Designing a minibinder against a hemerythrin domain-containing protein from Rhodospirillales

Target sequence: MAELTRLGQVLHEEHFRILVSICELQNRVSGKAGGKAFEPGNDDDTEEINGLISFLDDVIAHDAFEEDEVFPLIRADGNGLVADQLAEEHMAIEPATHRLRALAVEILRHGPGEGRWTEFRQVAESLFAQMLRHLEMEEELILQRLHHLLDTATDHRLALQHLSARPRYAVETGTAAHN

Starting binder sequence: MKKVKLTEEQIKRQIKESKRLAVAMFSDISADFSDEDFLEELGEVLDNSPESFALRIARRQYNTIMDYLN

Predicted complex (target, then binder):
């Protein structure tokens, strides 16, 4: 078991939460739930859709952080092919993430009919497959490199900056009043 | 490079999130299990399931929780 840097632990926890959410989504669209459409008149379904929209915004923010702060470090270290591979995966995932979010909003407003649920399931299943592969690559290619890529001060700074932008998921510091 | 030590609140959150994943992945695990029963059952299910990326991530999280508790 490799021990992670502070930023590595933050990113790992985000990857785990993404994995949880994408597995739950897959079950909703085809697995244990039998692929039943979201119904906007059902309060539980409405809460689920709103949670999904928030989750998809979290994926967008996660990917943007990596593009802005992590991929440049990998490139500067001479691993441009790794950064290019991960960026290409983001180029596929981000349109699917945005499309799924738009469909979720349309289902809230107009219901699951007129092909909206059918397309929602197709995009969700595609996102699930792409996200599983992508999360594996980030766990393998980013988290294991962070000890090499970051000195302690930079690691701490990036972890705190990222957590401050996402207080719901912040690591407890022992002085919660400073949040 | 300084290692991150997990707090009790982080472990509680990780147990909650690990339970959500396990309920999504495995029919034998219930959201209603106590944390002790959940962790015991999760350990058994992880040992008896085919390898996958999701299983490796679930096991990594399980090992982190168990290292804290032991």
């Amino acid at each position: 078991m490799a021990e992670l840097t502070r930023l590595g632990q933050v990113l790992h926890e985000e990857h785990f939460r993404i994995l949880v959410s994408i597995c739950e989504l897959q079950n909703r669209v085809s697995g244990k739930a039998g692929g039943k459409a979201f119904e906007p008149g059902n309060d539980d379904d409405t809460e689920e859709i709103n949670g999904l929209i928030s989750f998809l915004d979290d994926v967008i923010a996660h990917d943007a952080f990596e593009e802005d702060e992590v991929f440049p470090l990998i490139r500067a270290d001479g691993n441009g092919l790794v950064a290019d591979q991960l960026a290409e995966e983001h180029m596929a995932i981000e349109p699917a993430t945005h499309r799924l979010r738009a469909l979720a909003v349309e289902i809230l407003r107009h219901g699951p009919g007129e092909g909206r649920w059918t397309e929602f399931r197709q995009v969700a299943e595609s996102l699930f497959a792409q996200m599983l592969r992508h999360l594996e690559m980030e766990e393998e290619l980013i988290l294991q490199r962070l000890h090499h890529l970051l000195d302690t001060a930079t690691d701490h700074r990036l972890a705190l900056q990222h957590l401050s932008a996402r207080p719901r998921y912040a690591v407890e510091t022992g002085t919660a009043a400073h949040n | 490079m300084k290692k991150v030590k997990l707090t009790e609140e982080q472990i509680k959150r990780q147990i909650k999130e690990s339970k959500r994943l396990a309920v999504a992945m495995f029919s034998d695990i219930s959201a209603d299990f106590s944390d002790e029963d959940f962790l015991e059952e999760l350990g058994e299910v992880l040992d008896n399931s085919p390898e996958s990326f999701a299983l490796r991530i679930a096991r990594r999280q399980y090992n982190t929780i168990m290292d804290y508790l032991n």

All structures and outcomes described here were computed from models of the binding interface, and none was measured.

1. Ala24Trp, in the binder's first helix, was predicted to impair binding severely relative to the starting design, which remained the reference. Alanine had rested against target Cys23, with a backbone hydrogen bond to target Asn27. With tryptophan, the binder could not be placed reliably, perhaps because so large a ring did not fit where the chains approached closely.

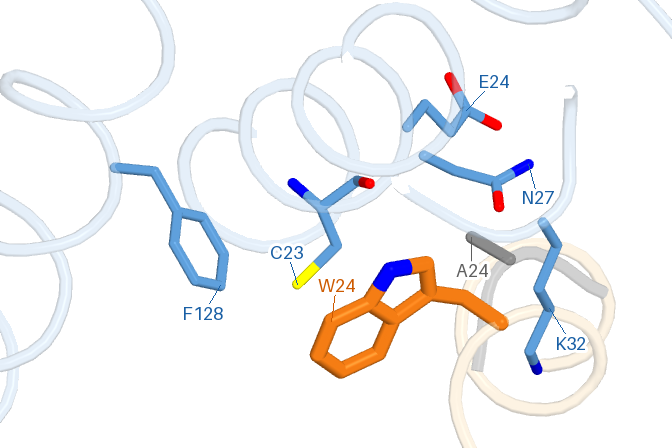
Ala24Trp near target Cys23, Glu24 and Asn27, with the old side chain in gray, the new one in orange and target residues in blue. These views use one predicted model apiece and draw its polar contacts as dashes; the text follows the consensus of the predictions, so the two can differ.

2. Leu21Arg, also in the first helix, was strongly disfavored by the calculation and was dropped. Leucine had nestled among target Phe16, Leu19, Val20 and Cys23, whereas the arginine variant had no dependable binding position. Burying a charge in this hydrophobic patch would probably be costly.

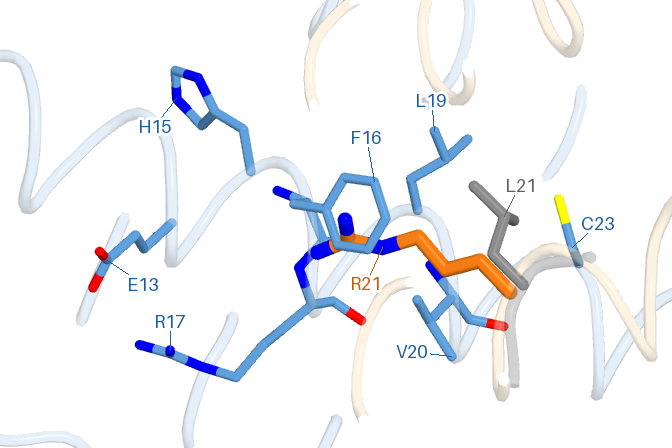
Leu21Arg laid onto the earlier design's pose, near target Phe16, Leu19, Val20 and Cys23.

3. Lys2Ala, in the binder's N-terminal loop, left predicted binding essentially unchanged and was not kept. Lysine had only grazed target Thr152 and Asp155, and alanine made no lasting contact, so there was apparently little to lose.

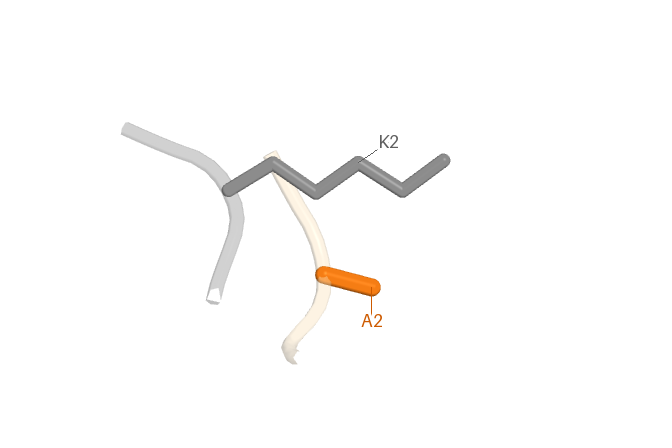
Lys2Ala with the old binder laid onto the new pose and no target residue close enough to draw.

4. Ala58Leu, in the binder's third helix, was predicted to improve binding, and this variant became the reference. Both side chains merely brushed target Phe16, so the contacts did not explain the gain. Leucine may have filled out the binder's own core, steadying the helices that faced the target.

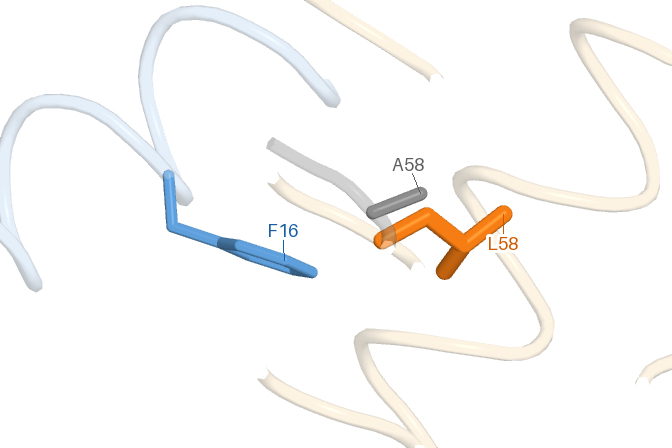
Ala58Leu beside target Phe16.

5. Leu21Gln, in the first helix, was predicted to impair binding greatly, and the reference stood. Leucine's fit against target Phe16, Leu19, Val20 and Cys23 gave way to a complex that could not be modelled with confidence. Since neutral glutamine fared as badly as arginine, the likely problem was the loss of hydrophobic surface rather than charge alone.

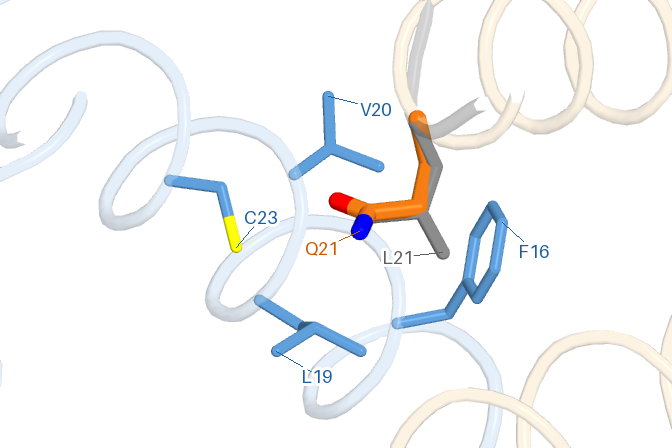
Leu21Gln near target Phe16, Leu19, Val20 and Cys23.

6. Leu58Tyr, in the third helix, was disfavored by the calculation, so leucine stayed. Tyrosine pressed against target Phe16, which leucine had only skimmed. Binder Phe53 also reached target Leu132, and binder Gln61 hydrogen-bonded to target His12, but binder Glu17 lost touch with target Phe16. That loss may have mattered, though the contacts gave no clear explanation.

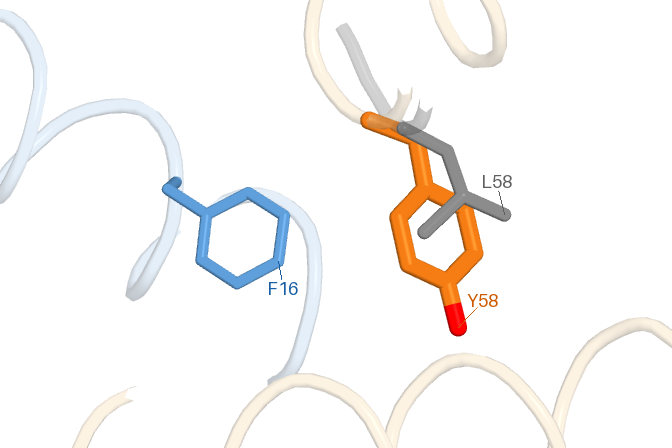
Leu58Tyr beside target Phe16.

7. Leu58Phe, at the same position, was neither favored nor disfavored, and the reference was retained. Phenylalanine also lay more fully against target Phe16 than leucine had, and binder Arg20 gained nonpolar contact with target Glu24. The comparison suggested that a ring was acceptable here and that tyrosine's polar hydroxyl had been the liability.

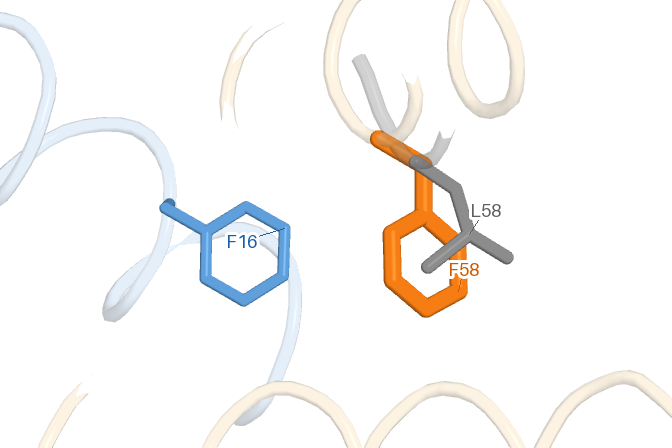
Leu58Phe beside target Phe16.

8. Glu17Trp, in the first helix, was favored by the calculation and joined Leu58 in a new reference. Glutamate had leaned on target Phe16 and Arg17; tryptophan kept these partners and extended to target Val20. Its broad ring plausibly covered this largely nonpolar surface better than a carboxylate could. Binder Met1 also picked up contacts with target Thr5, His147 and Thr152, which may have contributed.

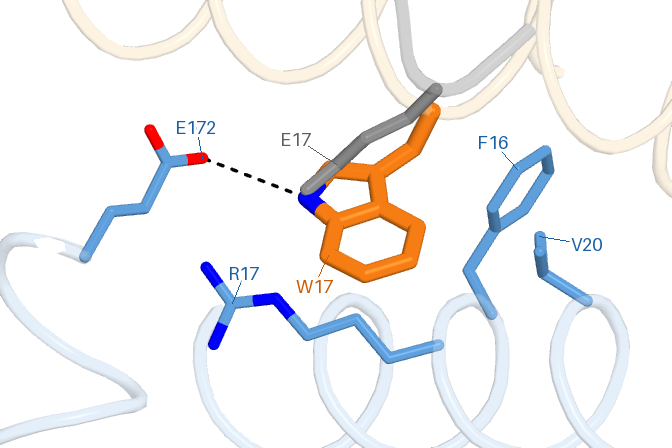
Glu17Trp near target Phe16, Arg17, Val20 and Glu172.

9. Trp17Asp, at that same site, was predicted to impair binding sharply, so tryptophan was kept. Aspartate still met target Phe16 but no longer reached target Arg17 or Val20, and binder Met1 lost its recent contacts. Although an acid might seem a natural partner for the nearby arginine, no salt bridge appeared. Surface coverage seemed to matter more here than opposite charge.

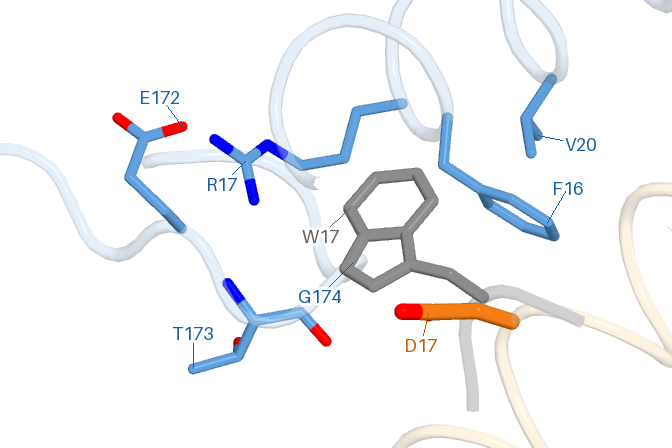
Trp17Asp near target Phe16, Arg17, Val20 and Glu172.

10. Ile57Met, in the third helix, was predicted to improve binding and was carried forward with Trp17 and Leu58. Isoleucine had sat against target Phe16, Leu19 and Glu139, and methionine added target His12 and His15. Its longer, unbranched chain probably followed the surface more closely. The gain came despite lost contacts between binder Met1 and target Thr152 and between binder Lys3 and target Glu3, and a lost hydrogen bond from binder Gln61 to target His12.

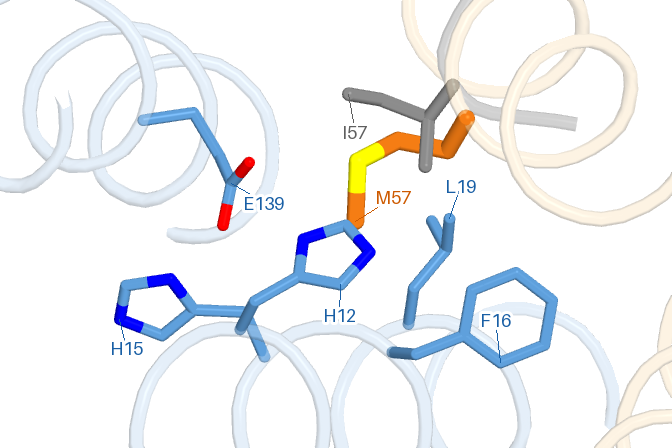
Ile57Met among target His12, His15, Phe16, Leu19 and Glu139.

11. Ala24Val, in the first helix, made no appreciable difference to predicted binding and was not adopted. Valine kept the contact with target Cys23 and added target Glu24, but the backbone hydrogen bond to target Asn27 disappeared. Elsewhere, binder Leu6 met target Gln9, and binder Gln61 regained its bond to target His12. The site apparently had room for a modest enlargement, though not for tryptophan.

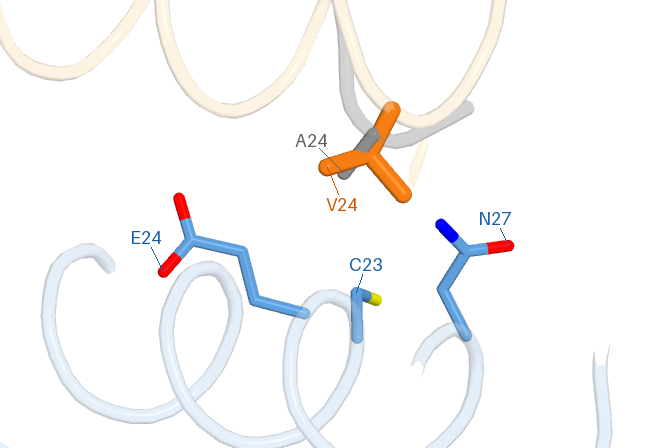
Ala24Val near target Cys23, Glu24 and Asn27.

12. Asp47Glu, in the binder's second helix, was neutral in the calculation, leaving the reference in place. Neither residue engaged the target consistently, and lengthening an acidic side chain away from the interface would be expected to do little.

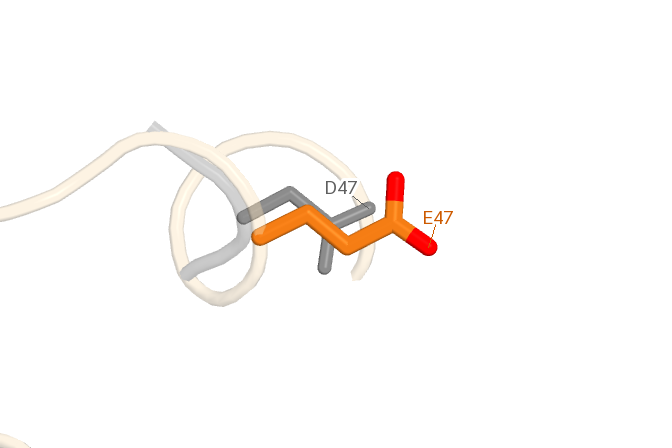
Asp47Glu, with no target residue close enough to draw.

13. Gln61Thr, in the third helix, gave about the same predicted binding as the reference and was set aside. Threonine touched target Phe16 just as glutamine had, suggesting that this contact did not require the longer side chain or its amide.

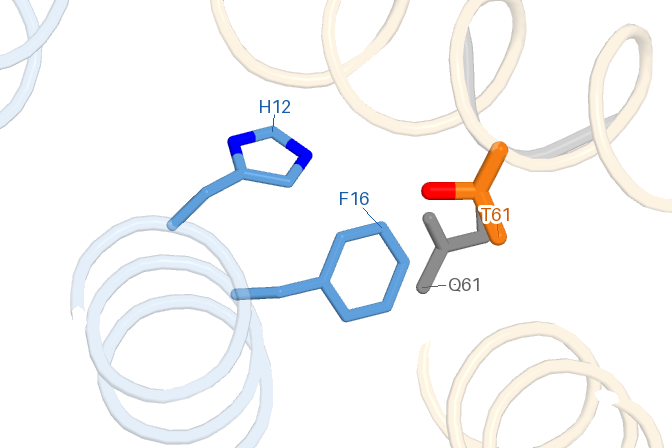
Gln61Thr near target His12 and Phe16.

14. Ser18Tyr, in the first helix, was heavily disfavored by the calculation and was discarded. Serine had scarcely reached target Phe16, whereas tyrosine lay against it. Binder Lys3 also contacted target Glu3, and binder Arg56 formed a salt bridge with target Glu140. These gains did not account for the result; the bulky ring may have crowded the binder's own helices.

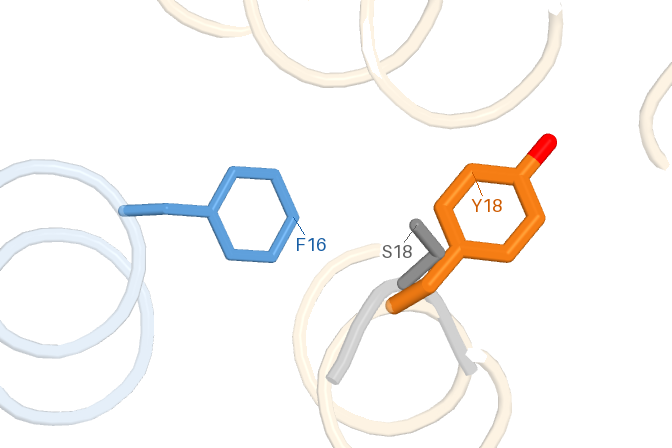
Ser18Tyr beside target Phe16.

15. Ala54Glu, in the third helix, had little effect on predicted binding, and alanine was retained. Alanine had touched target Leu19, while glutamate met target Leu132 instead, and binder Lys3 and Val4 gained contacts with target Glu3 and Gln9, respectively. The flexible side chain may have kept its charge toward solvent while trading one leucine for another.

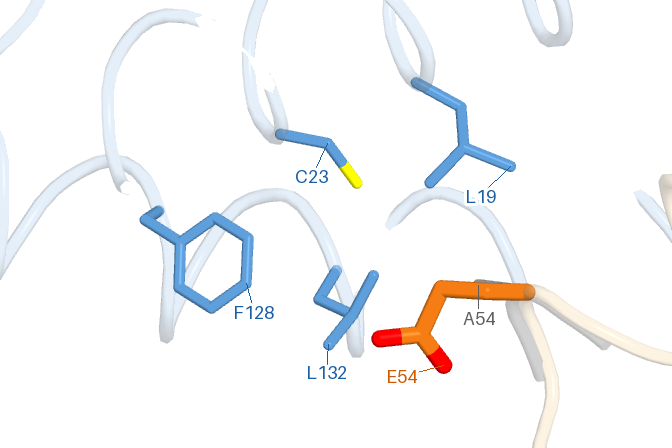
Ala54Glu near target Leu19, Cys23, Phe128 and Leu132.

The best design overall was the reference from variant 10, carrying Glu17Trp, Ile57Met and Ala58Leu. Its interface was modelled with confidence, and it was predicted to bind far better than the starting design.

Final binder sequence: MKKVKLTEEQIKRQIKWSKRLAVAMFSDISADFSDEDFLEELGEVLDNSPESFALRMLRRQYNTIMDYLN

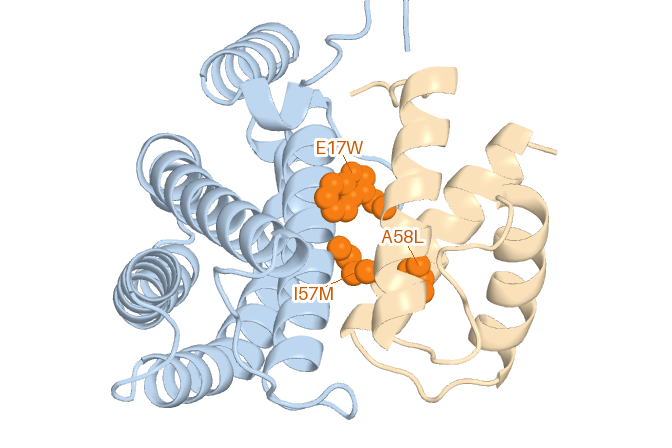
The final complex, with the target in pale blue, the binder in pale orange and the side chains changed by Glu17Trp, Ile57Met and Ala58Leu as orange spheres.

The predictions favored a binder whose first and third helices covered the target's helical patch of Phe16, Leu19, Val20 and Cys23 with nonpolar side chains. They favored leucine at binder position 21 in the middle of that patch, a broad aromatic at 17 reaching target Val20, and flexible methionine at 57 extending to target His12 and His15. Binder position 58 did best with leucine or phenylalanine, and position 24 with a small residue such as alanine or valine.

Around this center, binder Phe53 rested on target Leu135, Glu136 and Glu139. Salt bridges joined binder Arg13 to target Glu13 and Glu172, binder Arg20 to target Glu24, binder Arg56 to target Glu136, and binder Arg60 to target Glu139. These pairings suggested that positive charge suited the acidic rim, although none of these binder positions was edited. Binder positions 2, 47, 54 and 61 tolerated the substitutions tried.

The calculations argued against polar or charged residues at binder position 21, a short acid at 17, bulky rings at 18 and 24, and tyrosine at 58. Extra contact with target Phe16 was not sufficient in itself: the predictions favored hydrophobic side chains sized to the space available.